# Nanobody variants against the Streptomyces copper chaperone PCu(A)C

Target, PCu(A)C: MSARPSRAARRPLAAVACGAALTLALGACSSSGDDGGAGGGKGKGTASDSSRPQLKISGAYVPQPPTDKMAGGFLTVRNSGGTADELTSVSSDVAGEVEIHRTVKQRMEKVDSLRVPAHGTLTLGRGGNHLMLMDLERKPVKGQTVTFVLHFAESGSVTVKAPVEATNYTPEK

Starting nanobody, 115 residues: QLQLVESGGGLVQAGGSMRLSCAASRNVIDDEMGWHRQAPGKQRELVAKIYGGDTEYADSVKGRFTISRDNTKNTVYLQMNSLKVEDTAVYYCAAFNFFLFTLYWGQGTQVTVSS

In silico complex, binder last:
Amino acid sequence: MSARPSRAARRPLAAVACGAALTLALGACSSSGDDGGAGGGKGKGTASDSSRPQLKISGAYVPQPPTDKMAGGFLTVRNSGGTADELTSVSSDVAGEVEIHRTVKQRMEKVDSLRVPAHGTLTLGRGGNHLMLMDLERKPVKGQTVTFVLHFAESGSVTVKAPVEATNYTPEK
Amino acid sequence: QLQLVESGGGLVQAGGSMRLSCAASRNVIDDEMGWHRQAPGKQRELVAKIYGGDTEYADSVKGRFTISRDNTKNTVYLQMNSLKVEDTAVYYCAAFNFFLFTLYWGQGTQVTVSS
Repeated sequence: MSARPSRAARRPLAAVACGAALTLALGACSSSGDDGGAGGGKGKGTASDSSRPQLKISGAYVPQPPTDKMAGGFLTVRNSGGTADELTSVSSDVAGEVEIHRTVKQRMEKVDSLRVPAHGTLTLGRGGNHLMLMDLERKPVKGQTVTFVLHFAESGSVTVKAPVEATNYTPEK
Repeated sequence: QLQLVESGGGLVQAGGSMRLSCAASRNVIDDEMGWHRQAPGKQRELVAKIYGGDTEYADSVKGRFTISRDNTKNTVYLQMNSLKVEDTAVYYCAAFNFFLFTLYWGQGTQVTVSS
């Protein structure tokens, strides 16, 4: 029985038509195996391997900001697949810019991406990693819904609707 | 946890000045700090707030009140000049923390402006 290799990024065969340059495939995927090849550093790709990222988004919400030009956004990304993914950008219908932040020692900092581990989760929550909604085009008010478009390096775009909750709302345990 | 302790309130004559202080139990440089007030029989209202270098004031206090901060002392101030009887209220310090996205309140300090 084969173990699930986590080495190869998974790609649909959408570009199927293109033979040649492709099967390198793209190589990306499983060296063996790749010890195959004297000194060969080869990759390979398995085009329809269940090791690809398999993302599910849950728990999205926005706390109503008390009176300002910024708001927070929270959600969880679960990855049941065998390859990690990266959250690389976010956009929203209420903000001119959405920054991805992490928190280190009670200081937040903008980052270019956040990793979604293989067989794991990325949690955006209070006191941790989060979205910062900047240049608000409208103030989120409890009872409204904010739309996020999440862009992942491997999985592409995922759209999520997040209810606006009270400022100090805490999800139930 | 963040604790906020206001001080500096009391009785002052109309036309006078008073400075309120709010001591925070930790560094608040990354928090939005503010002053709110609640007069008898009224809802609590924003008076002034400060985040980074940006300030905002309620219309009723513009030109008379100034919010400022001393980050080395974890303290926020409200300088109140040209006080009017209608400024009489309990004044509350508030902090909104952007990594916890939580709003904290102090216990309040009474300001009474006599005519």

Numbering runs sequentially along each chain and follows no antibody scheme. The site combines target strand residues, including G72, F74, M108, H130 and M132, with loop residues such as P66, T67, M70, R126, G127 and N168. The nanobody meets it mainly through CDR3, while K49 and Y51 in CDR2 reach target T67 and M70.

Every structure here is a computed model, and every effect on binding is predicted from such models rather than measured. Each mutant is compared with the parent sequence, meaning the best design up to that point.

## CDR3 and the target's strands and loops

Let's talk about L100H. Binder L100 makes a backbone hydrogen bond to target R126. The substitution is predicted to leave binding about the same, and the parent sequence stays. H100 keeps the bond and adds contact with target G127. A backbone interaction probably depends little on which side chain is attached.

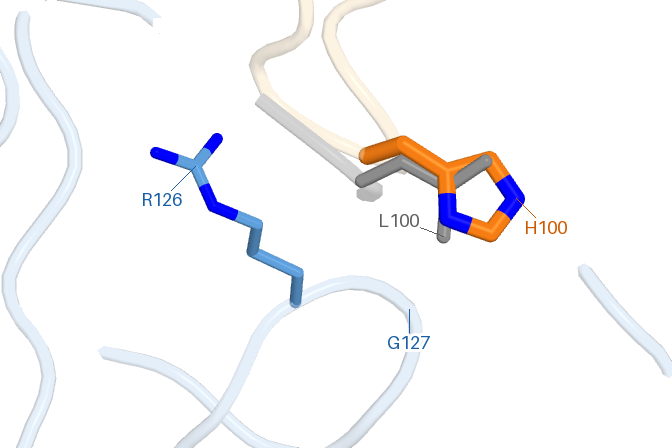
L100H beside target R126 and G127, with the old side chain in gray, the new one in orange and target residues in blue. Throughout, dashed lines are the polar contacts of just the one model drawn; the description keeps to bonds found in a majority of the models.

L103Y replaces a leucine that has a backbone hydrogen bond to target N168. Predicted affinity for this variant drops sharply, and it is set aside. The mutant has no reliably modelled binding position, so its contacts cannot be read. The tyrosine ring may be a poor fit for the space leucine occupies.

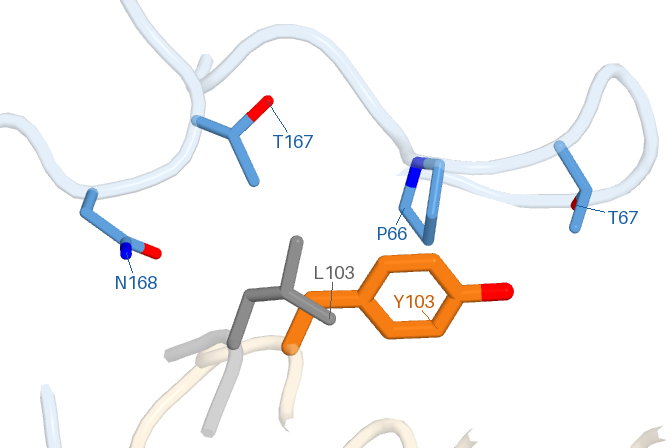
L103Y with target P66, T67, T167 and N168.

F98N changes a ring that rests against target M70, M108 and M132. In our computational screen, it is predicted to weaken binding greatly, so F98 stays. The resulting complex is too uncertain to interpret. Methionines offer a pliable, nonpolar surface, which a small polar amide probably covers poorly.

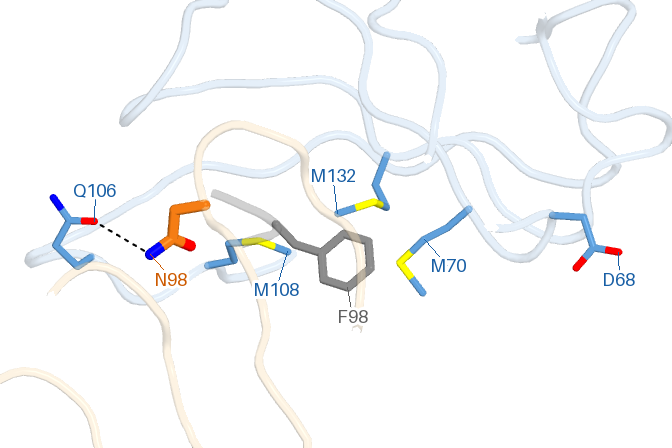
F98N with target D68, M70, Q106, M108 and M132.

Consider F98V, which offers the same target methionines a small nonpolar side chain. It is predicted to hurt binding badly and is not kept. Again no dependable placement emerges. Hydrophobic character alone seems insufficient, and the position may also need the reach of a larger residue.

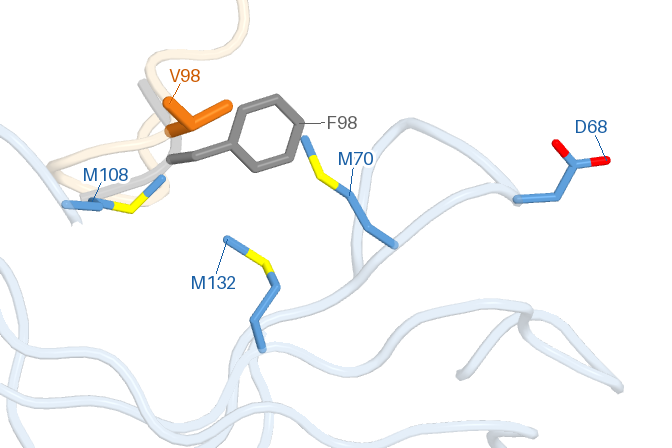
F98V with target D68, M70, M108 and M132.

T102I alters a threonine that only grazes target R126 and N168. Predicted affinity goes up, and T102I enters the parent sequence. I102 now sits against both residues. Isoleucine keeps threonine's branched shape but is larger and nonpolar, so it probably fills a gap beside those side chains.

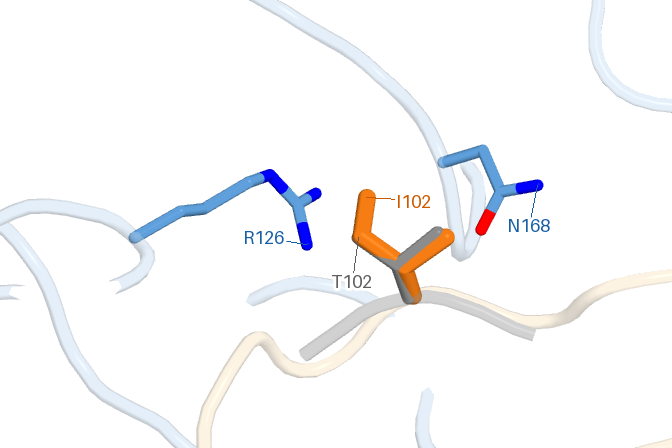
T102I with target R126 and N168.

F99V replaces a ring lying against target T103, Q106 and G127. The screen predicts stronger binding, and F99V is carried forward alongside T102I. V99 gives up Q106, keeps T103 and G127, and regains a backbone-to-backbone hydrogen bond with G127 that the starting design had. The smaller side chain may let the two main chains settle together.

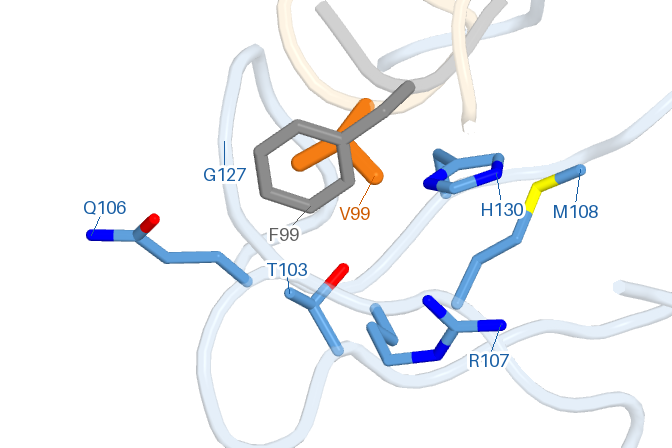
F99V with target T103, Q106, R107, M108, G127 and H130.

Let's turn to L100F, at the leucine with the backbone bond to target R126. It makes little difference to predicted binding, so L100 remains. F100 preserves the bond and touches target G127, while binder V99 picks up target R107. As with histidine, the added contact brings no clear benefit, suggesting that the backbone matters most here.

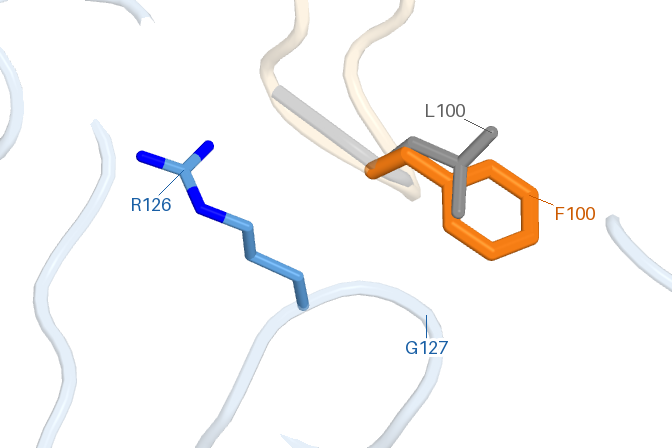
L100F with target R126 and G127.

V99A trims the valine that contacts target T103 and G127. Predicted affinity falls steeply, and the parent sequence keeps valine. A99 retains T103 and the backbone bond but no longer packs against G127, and binder I102 loses target N168. The position seems to favor an intermediate size, with alanine leaving space unfilled and phenylalanine crowding it.

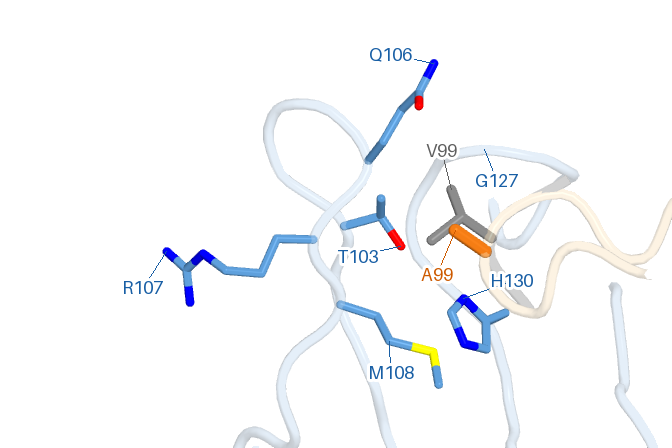
V99A with target T103, Q106, R107, M108, G127 and H130.

## CDR1 beside target T67

E32L changes a glutamate that makes only glancing contact with target T67. In the screen, it is predicted to strengthen binding, and it joins F99V and T102I in the parent sequence. L32 packs against T67, while binder F96 gains target T167 and binder V99 gains target R107. Leucine probably suits the threonine's methyl group better than a charged side chain does, and it may also help seat CDR3.

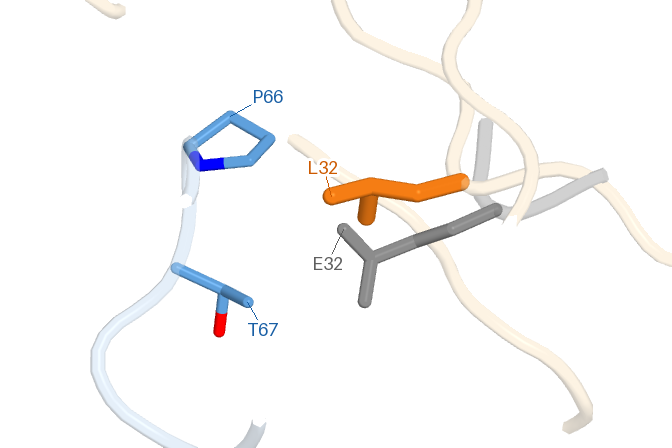
E32L with target P66 and T67.

## CDR3 over target G72 and F74

Let's look at F101Y. Binder F101 lies against target P63, G72, F74, H130 and M132, with a backbone hydrogen bond to R126. The added hydroxyl is predicted to hurt binding severely, and the mutant is dropped. Y101 forms hydrogen bonds to the backbone of target P63 and G72 and gains packing with A71 and R126, but leaves H130 and M132. Binder F98 also loses its backbone bond to target H130, and binder I102 loses target R126. Accommodating the hydroxyl appears to shift the loop at a cost the new bonds do not repay.

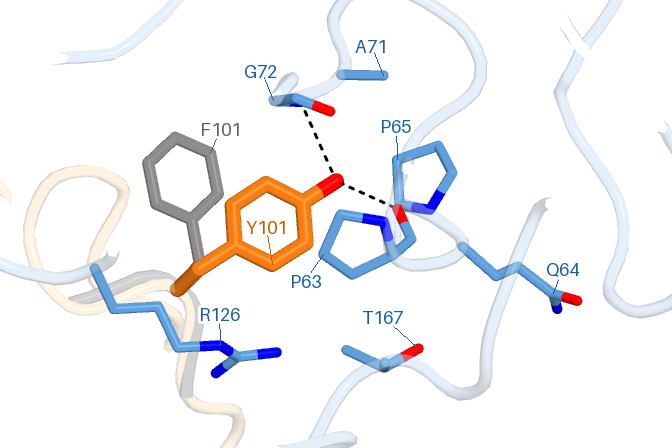
F101Y with nearby target residues, including P63, A71, G72 and R126.

F101D puts a short acidic side chain in place of that same ring. Predicted affinity goes far down, so F101 stays. The model cannot place this mutant with any certainty. Aspartate probably both forfeits the ring's packing and brings a charge to a largely nonpolar surface.

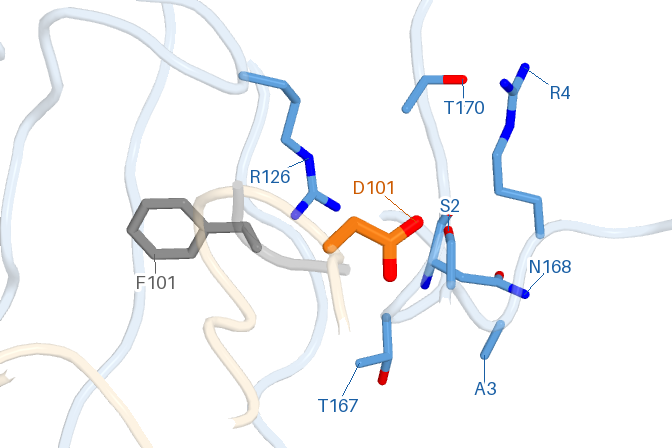
F101D with target S2, A3, R4, R126, T167, N168 and T170.

## CDR2 against target M70

Y51M replaces a tyrosine that leans on target M70. Our screen predicts essentially unchanged binding, and Y51 is retained. M51 touches the same residue, which suggests that this contact needs some nonpolar bulk but not necessarily a ring.

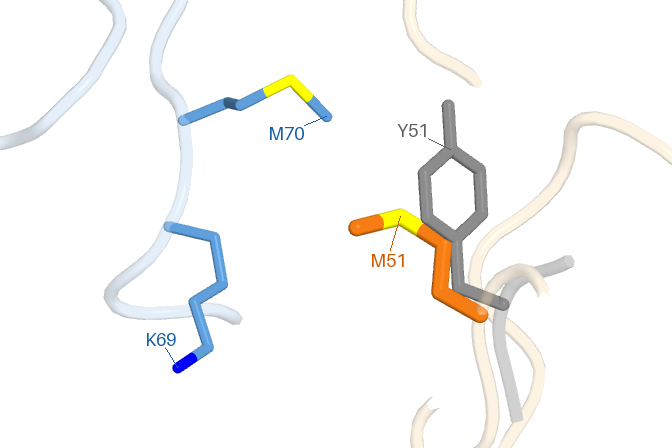
Y51M with target K69 and M70.

## CDR3 near target T167 and the methionines

Take L103N. In the current parent sequence, L103 rests on target T167 and makes its backbone bond to N168. The substitution is expected to hurt binding greatly and is not adopted. N103 only brushes T167, and the bond is gone. Binder F98, V99 and I102 also lose interactions with target H130, R107 and R126, respectively. Leucine may brace the whole loop through a fit that neither asparagine nor tyrosine reproduces.

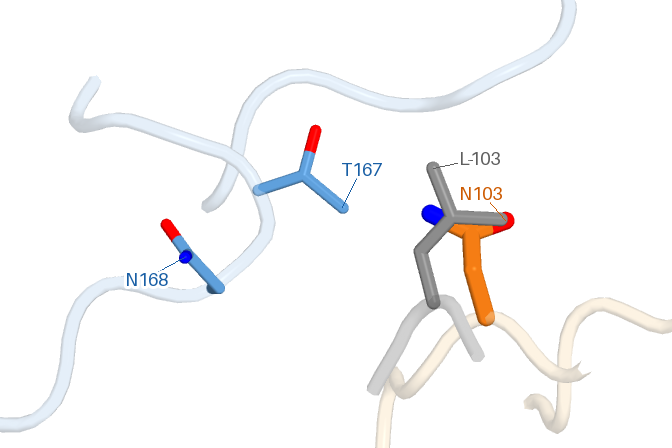
L103N with target T167 and N168.

F96D swaps out a ring that contacts target P66 and T167. Predicted affinity for the variant is much lower, leaving the parent sequence as it is. There is no trustworthy arrangement from which to read new contacts. Aromatic rings often stack well on proline, and a carboxylate is unlikely to replace that interaction.

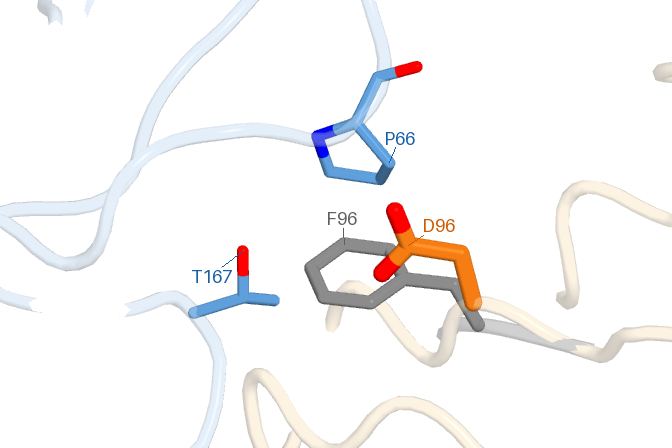
F96D overlaid on the parent sequence's pose, with target P66 and T167.

F98L changes the ring that spans target M70, M108 and M132, at a residue that also has a backbone bond to H130. The screen predicts weaker binding, and phenylalanine stays. L98 holds M70 and M108 but loses M132 and the bond, while binder D30 gains packing against target R107. The penalty is milder than those seen earlier for valine and asparagine, consistent with leucine covering part of the ring's footprint.

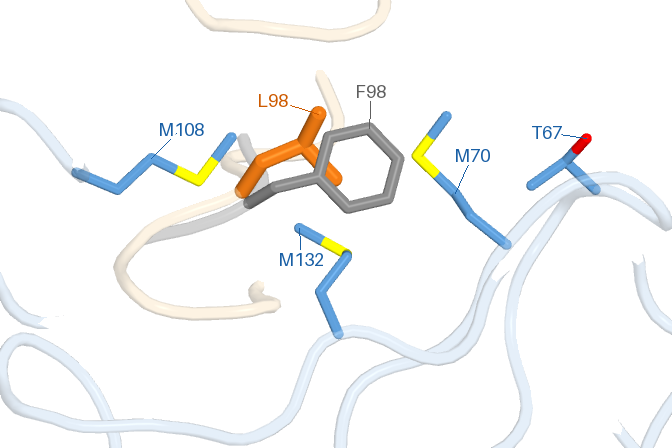
F98L with target T67, M70, M108 and M132.

## CDR1 beside target R107

Let's talk about D30Q, at an aspartate that forms a salt bridge with target R107. Predicted binding hardly changes, and D30 remains. Q30 only skims target Q106 and R107, while binder F101 gains packing with target R126 and loses M132. The salt bridge may contribute little overall, as is common when water competes for both charges.

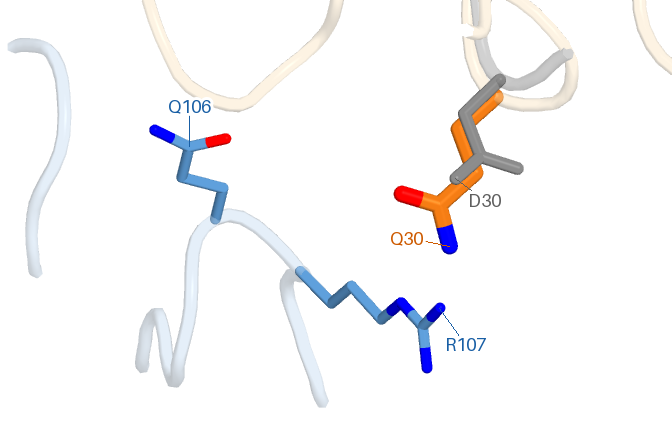
D30Q with target Q106 and R107.

## CDR3 at target T167 and N168

L103T replaces the leucine that packs against target T167 and bonds to N168 through the backbone. Predicted affinity drops a long way, and the substitution is not kept. Binder T103 has no consistent contact with the target, and binder F98, V99 and I102 lose the same interactions as in L103N. A short polar side chain again seems unable to support the loop.

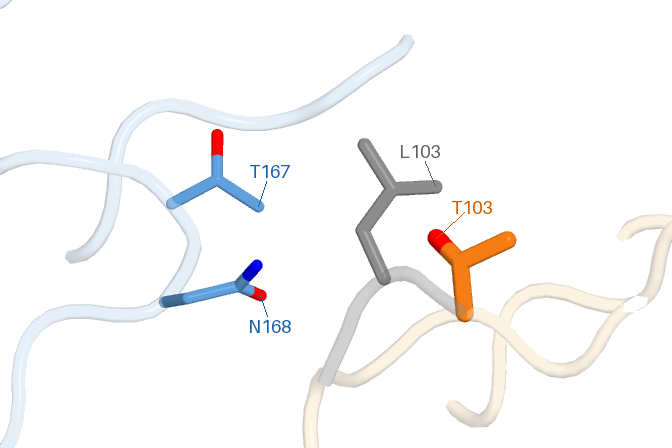
L103T with target T167 and N168.

## What the target wants from a binder

The best design of the series carries E32L, F99V and T102I. It ranks far above the start in predicted binding, and its interface is modelled with confidence.

Final sequence: QLQLVESGGGLVQAGGSMRLSCAASRNVIDDLMGWHRQAPGKQRELVAKIYGGDTEYADSVKGRFTISRDNTKNTVYLQMNSLKVEDTAVYYCAAFNFVLFILYWGQGTQVTVSS

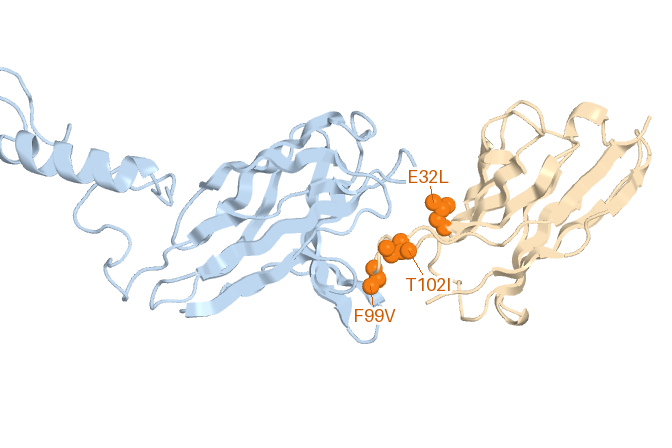
The final complex, with the target in pale blue, the binder in pale orange and side chains that differ from the start as orange spheres.

The predictions favor a largely hydrophobic CDR3 with closely fitted side chains. They prefer phenylalanine at binder 96 against target P66 and T167, at 98 across M70, M108 and M132, and at 101 over P63, G72, F74, H130 and M132. Around these rings they favor aliphatic residues: valine at 99 beside target T103 and G127, isoleucine at 102 against R126 and N168, leucine at 103 on T167, and leucine at CDR1 position 32 on T67. Backbone hydrogen bonds to target R126, G127, H130 and N168 accompany this packing.

Binder positions 30, 51 and 100 tolerate the substitutions tried, with no clear predicted gain. The predictions argue against aspartate at 96 or 101, tyrosine at 101, smaller residues at 98, alanine or phenylalanine at 99, and tyrosine or short polar residues at 103. In these models, nonpolar shape that fits the surface appears to count for more than an extra side-chain hydrogen bond or salt bridge.